# Fitting a minibinder to a Fido domain

A lone tryptophan sat at one end of the binding site on this Fido domain-containing protein from Gammaproteobacteria. From there the site ran along a helix to a loop bearing a phenylalanine.

Target sequence: MIKAGIAHLWFVTIHPFDDGNGRLTCAITERVLAQSEDSAQRFYSMSAQILEQRNDYYKILERTQKGDTDITDWLCWFLQTIEQALIAAQMTTDKIIDKASFWQNHRQHALNTRQVTMLNNLLTDFYGNLTTKKWSVMTKCSIDTALRDINDLIEKGMLKKSEASGRSTSYEVAL

Starting binder sequence: MSEKKKIIKKVLEIMKNTDNPEAQKEIATDLLDYFKTLNLSEEEKEFIKKARELVENGKVKEALKVMEDFVES

Backbone model:
């Protein structure tokens, strides 16, 4: 990992080509990380994480390039960024596994296409509150059909009414 | 076994008993979309391309077989 941090900094600093330096830096960084780890087991994207943190990346690069020979802050940032990439990978794969486990746990239930579509949307960090109206609009069915679909899922233990306040009726996946 | 193959194997074991093609399609799509964000070998790129084509054509069981073959290779 330290070798990859040094290689990344050095290649970005020397800027050896007129074009393509960003892609080459990413390729060199990933190659050195694969050499320091079992490359068949690497399960995160350092390039994606750097892009997510690009403002902090440019700040730490500038401080390090303007500073003396002490690159400790750069190496600390680089190693912390790897940790954050690993955490992001874990969160993504946990969501996929949780979705799969939900469907396994309810495999005995016969569901229509509207119900499967909406449950998949809810399992993928659905934004906002699910209401009967949102269901009706998203699945292009009547309000009465949407209510029947929702109540069927509640009876099956797959949805529940939100406990948030009772001030407005909304629904969430029953986990 | 690689970490990528371990994740695929775990998801496949769960999905074998789901018996819901739309759920299997959605989960396979999520997994393939995630893997596309990673640095991939040429073997892994070919696997992703083949599996995604099958999912998009509604051949979900064939896509699961392709994933299983990749895990065992």
């Amino acid at each position: 990992m330290i070798k990859a941090g040094i290689a990344h900094l050095w290649f970005v600093t020397i800027h050896p080509f007129d074009d393509g330096n960003g892609r080459l830096t990413c390729a060199i960084t990933e190659r050195v990380l694969a050499q320091s780890e079992d490359s068949a087991q690497r399960f995160y994207s350092m390039s994606a994480q750097i892009l997510e943190q690009r403002n902090d990346y440019y700040k730490i690069l500038e401080r390090t390039q303007k500073g003396d020979t002490d690159i400790t802050d750069w190496l600390c940032w680089f190693l912390q960024t790897i940790e954050q990439a690993l955490i992001a990978a874990q969160m993504t794969t946990d969501k996929i596994i949780d979705k799969a486990s939900f469907w396994q746990n309810h495999r005995q239930h016969a569901l229509n296409t509207r119900q499967v579509t909406m449950l998949n949307n809810l399992l993928t960090d659905f934004y906002g509150n699910l209401t009967t109206k949102k269901w009706s609009v998203m699945t292009k069915c009547s309000i009465d059909t949407a209510l029947r679909d929702i109540n069927d899922l509640i009876e099956k233990g797959m949805l529940k009414k939100s406990e948030a306040s009772g001030r407005s009726t909304s629904y969430e996946v029953a986990l | 076994m690689s970490e990528k193959k371990k994740i695929i194997k775990k998801v496949l074991e769960i999905m074998k008993n789901t018996d819901n093609p739309e759920a299997q399609k959605e989960i396979a799509t999520d997994l393939l979309d995630y893997f596309k964000t990673l640095n991939l070998s040429e073997e892994e790129k070919e696997f992703i391309k083949k599996a995604r084509e099958l999912v998009e054509n509604g051949k979900v069981k064939e896509a699961l077989k392709v994933m299983e073959d990749f895990v065992e290779s």

The 73-residue minibinder met the target mainly with its first two helices, spanning the surface from the target's W103 to its F43. Each candidate carried one mutation and was compared with the reference, the best design up to that point. All structures and binding outcomes here were computed, not measured.

## 1. A23G

Owing to A23G, the predicted complex weakened. In the binder's second helix, A23 had rested against the target's W103. The glycine version yielded no reliable pose, so its contacts could not be read. Losing the methyl group may have removed that packing or loosened the helix. The starting design remained the reference.

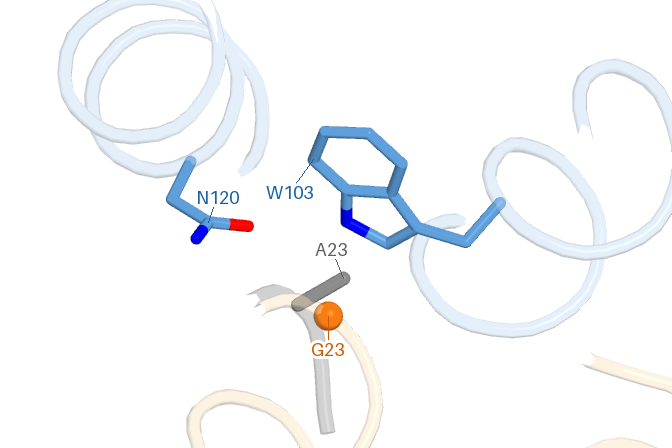
A23G near the target's W103 and N120, with the old side chain in gray, the new one in orange and target residues in blue. The close-ups each come from a single predicted structure, whose polar contacts are dashed; the text follows the consensus of the predictions, so the two can differ.

## 2. Y34H

Y34H made the binder hold the target better in the model. The tyrosine, in the second helix, had hydrogen-bonded to the backbone of the target's F43 and packed against F43, A89, T92 and T93. Histidine instead hydrogen-bonded to T93 and the A89 backbone, while packing against A89, T92 and I96. A smaller ring with polar nitrogens seemed to suit this threonine-lined patch. Y34H was carried forward.

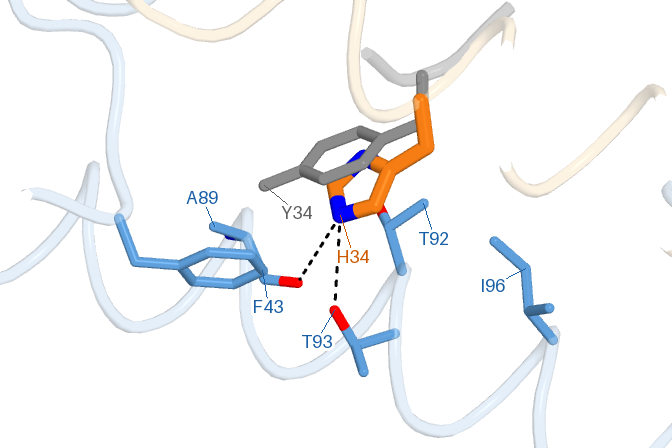
Y34H among the target's F43, A89, T92, T93 and I96.

## 3. T18V

The T18V variant was predicted to bind better. In the loop between the binder's first two helices, threonine had touched the target's W103, and valine reached both W103 and Q104. Trading a hydroxyl for a methyl plausibly made a better partner for the tryptophan ring. Elsewhere, the binder's E22 gained contact with V116, while its L31 left I96. T18V joined the reference.

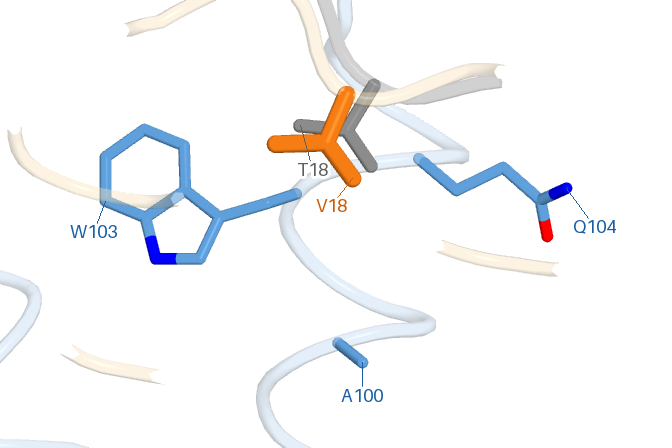
T18V beside the target's A100, W103 and Q104.

## 4. E26S

Applied to this binder, E26S was predicted to benefit binding. The second-helix glutamate had formed a salt bridge with the target's K99 and packed against K99 and N120. Serine hydrogen-bonded to K99 and still touched N120. The binder's D30 had paired with K99 from the start, so a short, neutral partner may have fitted better than another acid.

The binder's L31 also regained I96, while its E22 and F35 lost V116 and F43, respectively. E26S was kept alongside Y34H and T18V.

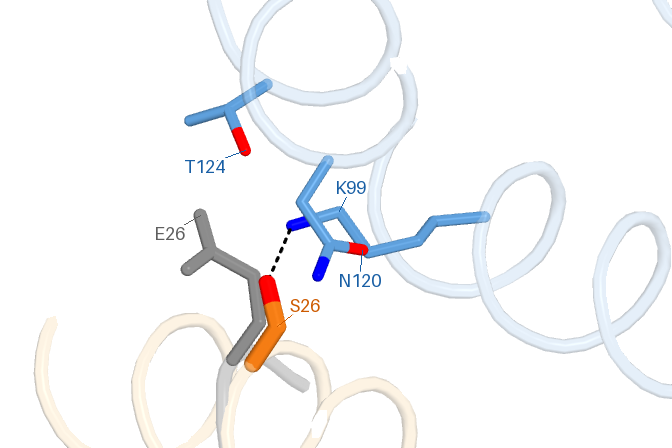
E26S with the target's K99, N120 and T124.

## 5. I14L

With I14L, predicted affinity was neither raised nor lowered. The first-helix isoleucine had contacted the target's A100 and Q104, whereas leucine kept only A100. The binder's N17 also lost Q104, but its S26 gained a hydrogen bond to N120, perhaps offsetting the losses. The reference kept I14.

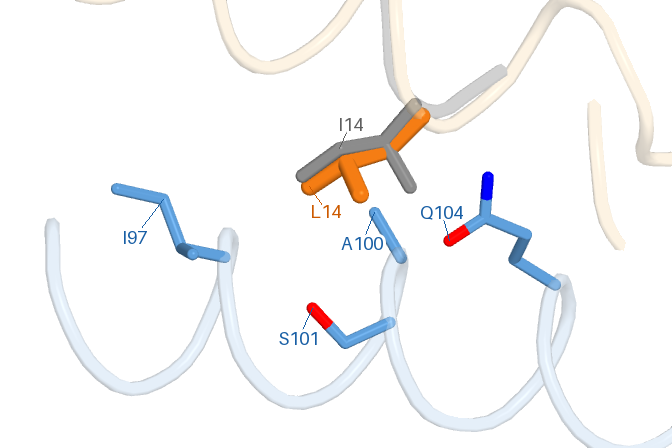
I14L facing the target's I97, A100, S101 and Q104.

## 6. V11Q

V11Q weakened the modelled complex greatly. This first-helix valine had only grazed the target's I96 and I97, and glutamine grazed I96 alone. The larger changes were nearby, where the binder's I7, K10 and I14 lost contact with T93, I97 and Q104, respectively. A longer, polar side chain may have disturbed how the whole helix sat against the target. V11 stayed.

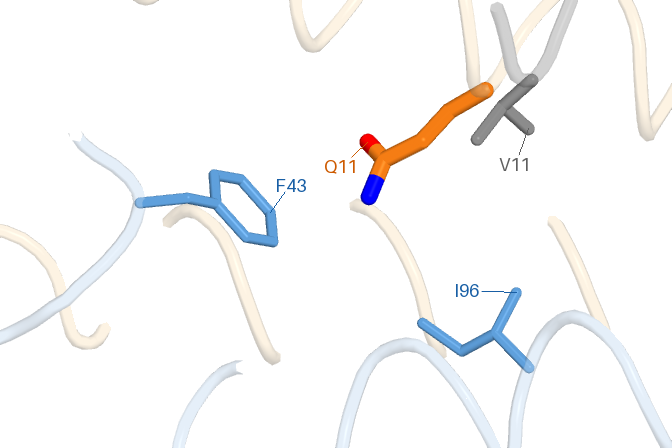
V11Q near the target's F43 and I96, with the old binder laid onto the new pose.

## 7. E22Q

E22Q made no real difference to predicted binding. The glutamate, early in the second helix, had brushed the target's V116 and N120. Glutamine packed against V116 and hydrogen-bonded to T117, but these contacts at the edge of the site apparently added little. The reference was unchanged.

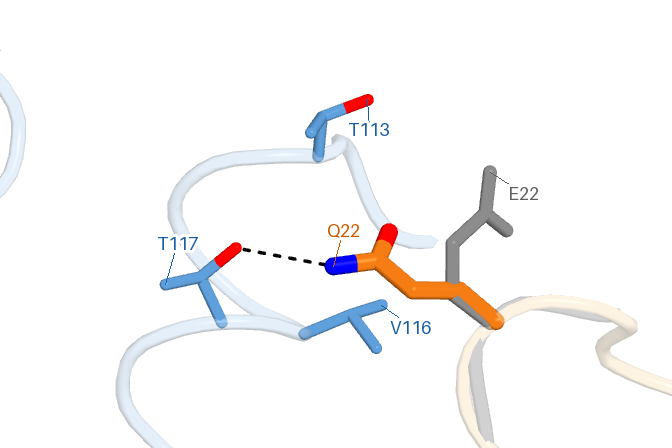
E22Q near the target's T113, V116 and T117.

## 8. E3P

The E3P variant was expected to bind about equally well. Near the start of the first helix, glutamate had leaned on the target's F43, while proline touched A40 and Q41. The binder's F35 picked up F43, and its N39 lost R42. Proline is often tolerated in a helix's first turn, which may explain the indifference. It was not adopted.

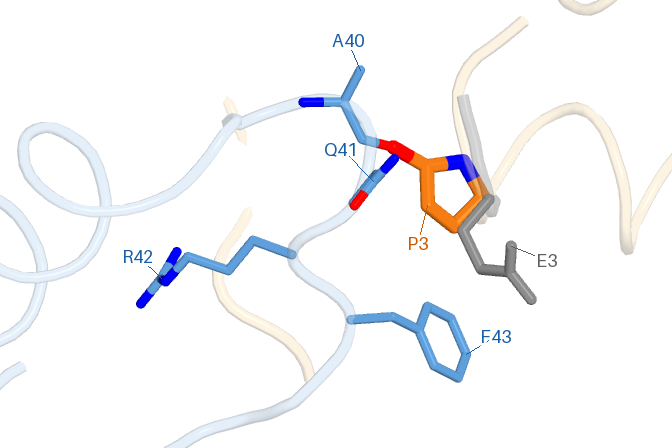
E3P beside the target's A40, Q41, R42 and F43.

## 9. E3Y

At the same position, E3Y was predicted to be neutral. Tyrosine retained glutamate's contact with the target's F43 and added a hydrogen bond to Q90, while the binder's F35 again reached F43. With such different side chains faring alike, this position appeared to contribute little. E3 remained.

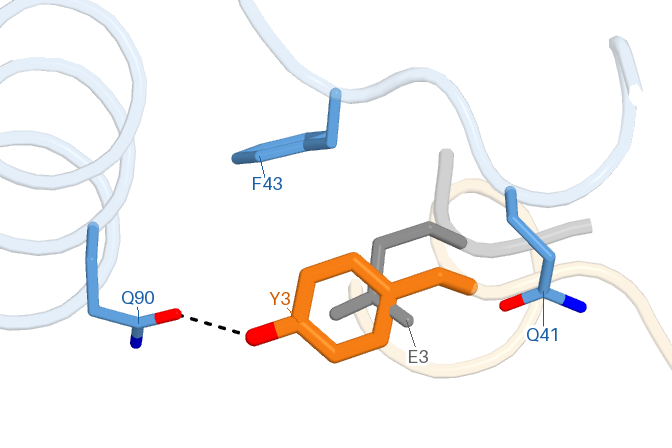
E3Y with the target's Q41, F43 and Q90.

## 10. K16S

Relative to the reference, K16S left computed affinity about level. Neither lysine nor serine made lasting contact with the target from this spot in the first helix, so little change was understandable. The binder's F35 touched the target's F43 once more, without evident benefit. The mutation was set aside.

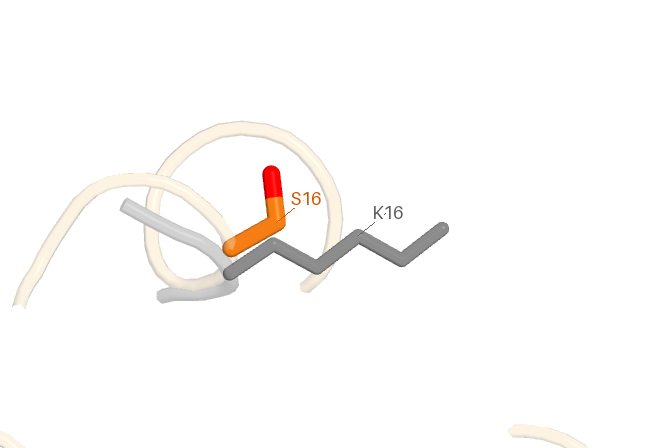
K16S, with no target residue close enough to be drawn.

## 11. I7L

With I7L, the predicted complex held together much as before. The first-helix isoleucine had packed against the target's F43 and T93, and leucine added I97. Meanwhile, the binder's D30 and L31 lost I96, and its H34 lost the hydrogen bond to the A89 backbone. The gain and losses may have balanced, and I7 was retained.

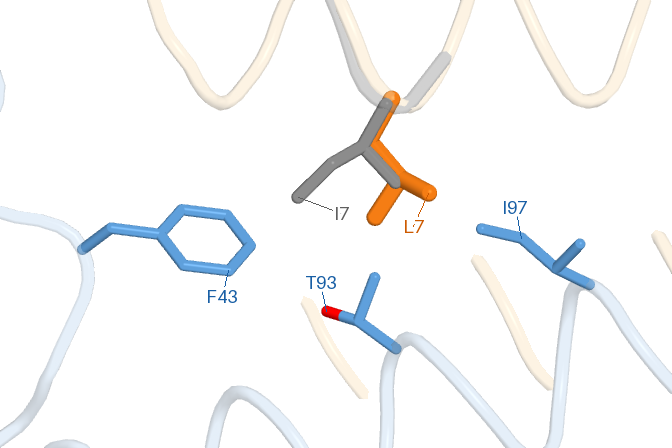
I7L against the target's F43, T93 and I97.

## 12. L31I

L31I left the binder gripping the target no differently in the model. Leucine in the second helix had packed against the target's I96, which isoleucine only skimmed. A hydrophobic side chain of the same size seemed sufficient, even with looser contact. The reference kept L31.

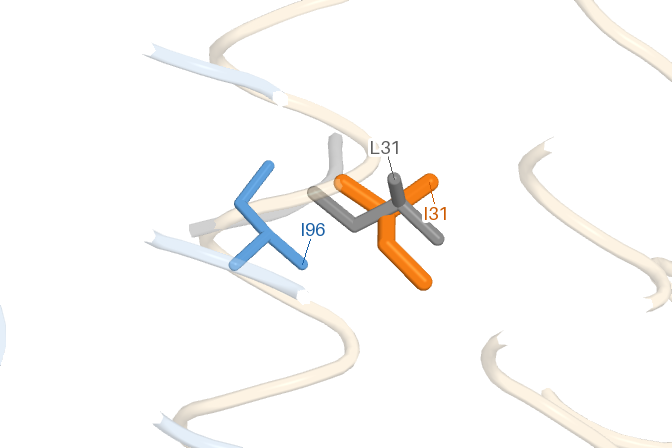
L31I beside the target's I96.

## 13. N17Q

The N17Q variant was predicted to bind about as well as the reference. At the end of the first helix, asparagine had touched the target's Q104. The longer glutamine kept that contact and added a hydrogen bond to it. Such bonds between surface amides compete with water, which may be why nothing was gained. N17 stayed.

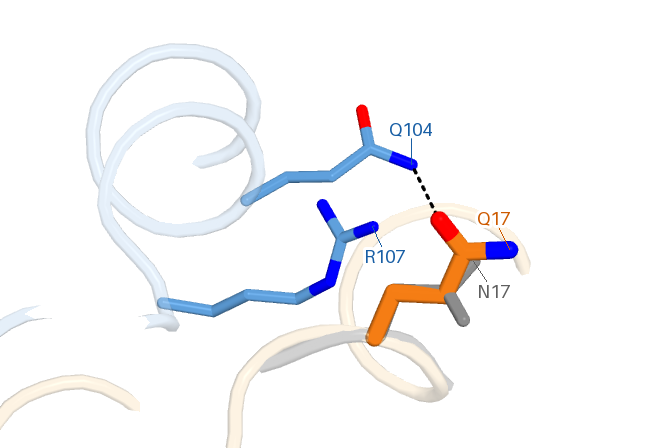
N17Q near the target's Q104 and R107.

## 14. I7M

I7M was computed to be neutral for binding. Like isoleucine, methionine packed against the target's F43 and T93. The binder's V11 gained contact with I96 as its L31 lost it, and its H34 gave up a contact with F43 that it made in the reference. Position 7 seemed to accept flexible and branched hydrophobic chains alike. The mutation was not kept.

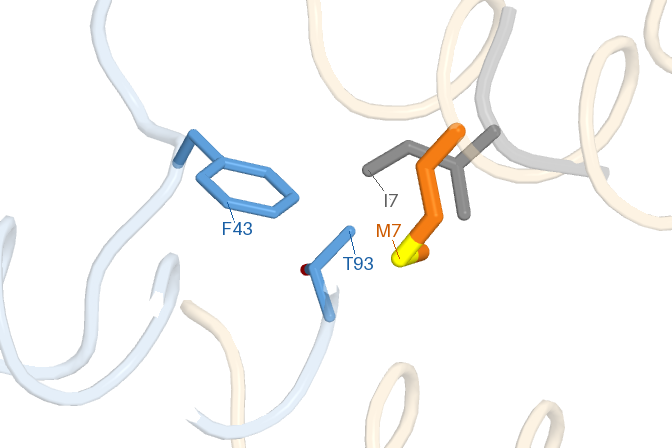
I7M against the target's F43 and T93.

## 15. L31Y

L31Y lowered predicted affinity sharply. Tyrosine touched the target's I96 just as leucine had, while the binder's H34 lost its hydrogen bond to the A89 backbone. That bond had also vanished harmlessly with I7L, so the contacts alone did not explain the drop. Since isoleucine had been tolerated here, the bulky, polar-tipped ring may simply have fitted poorly. L31 remained.

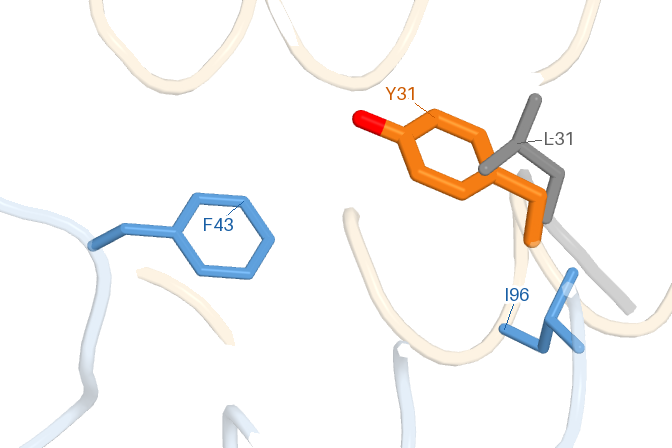
L31Y near the target's F43 and I96.

## 16. I14T

The modelled complex stayed about as strong with I14T. Threonine kept isoleucine's contact with the target's A100 and exchanged Q104 for S101. The binder's V11 replaced its L31 against I96, its N17 made a backbone hydrogen bond with Q104, and its S26 bonded to N120. As with leucine, preserving the A100 contact may have been enough. The reference was unchanged.

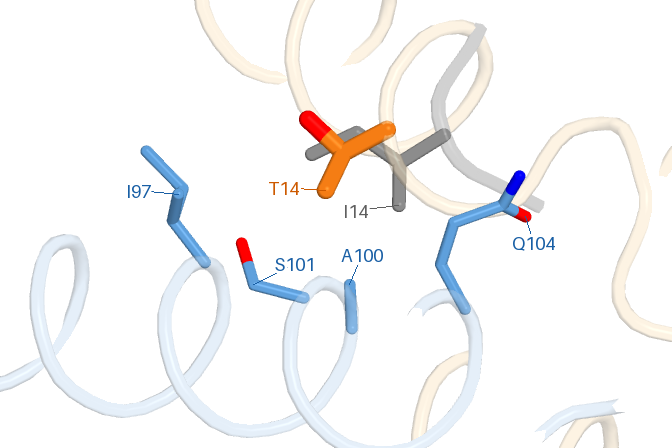
I14T facing the target's I97, A100, S101 and Q104.

## 17. A23Q

A23Q did not appreciably alter predicted binding. Glutamine lay against the target's W103 as alanine had, and the binder's S26 gained a hydrogen bond to N120. Together with A23G, this suggested that position 23 needed a side chain but gained nothing from this longer one. A23 was retained.

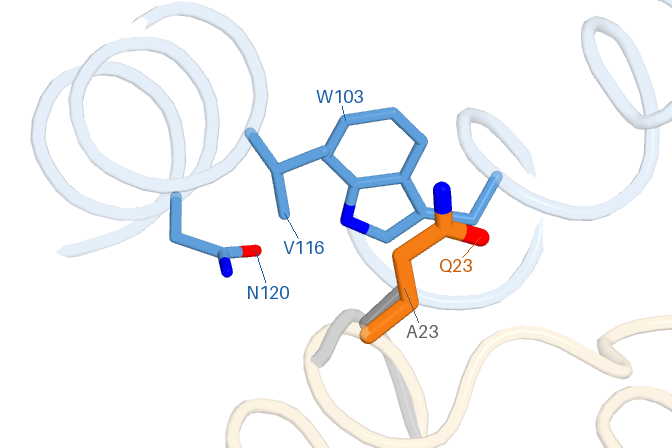
A23Q with the target's W103, V116 and N120.

## The resulting design

The best design was candidate 4, combining Y34H, T18V and E26S. It was predicted to bind far better than the starting binder, with a confidently modelled interface.

Final binder sequence: MSEKKKIIKKVLEIMKNVDNPEAQKSIATDLLDHFKTLNLSEEEKEFIKKARELVENGKVKEALKVMEDFVES

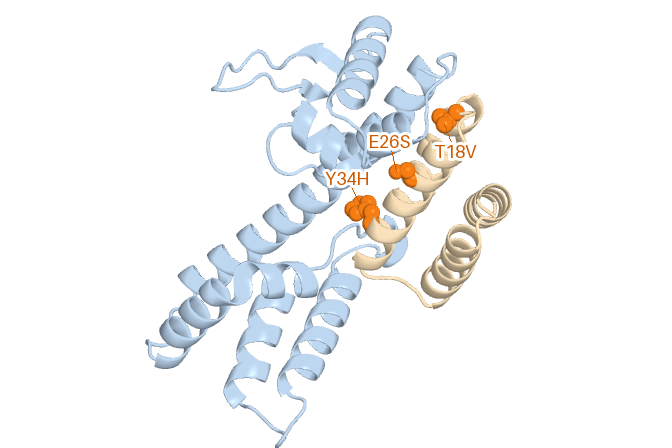
The final complex, with the target in pale blue, the binder in pale orange and side chains that differ from the start as orange spheres.

## What this target wanted

At the target's W103, the predictions favored nonpolar packing: valine over threonine at binder position 18, and alanine or glutamine over glycine at 23. The binder's I27, never varied, also lay against the ring. At the target's K99, they favored a small, polar serine at binder position 26, while the binder's D30 supplied the salt bridge. Histidine at 34 was preferred to tyrosine, hydrogen-bonding to the target's T93 and A89 backbone.

Around the target's I96, the predictions favored modest aliphatic side chains: valine at binder position 11, and leucine or isoleucine at 31. Glutamine at 11 and tyrosine at 31 were the substitutions most worth avoiding, showing that lightly contacting residues could still matter greatly.

Binder position 7 accepted each hydrophobic chain tried against the target's F43 and T93, and position 14 accepted isoleucine, leucine or threonine against A100. Positions 3, 16, 17 and 22 tolerated the changes tested, and extra hydrogen bonds at the rim brought no predicted gain.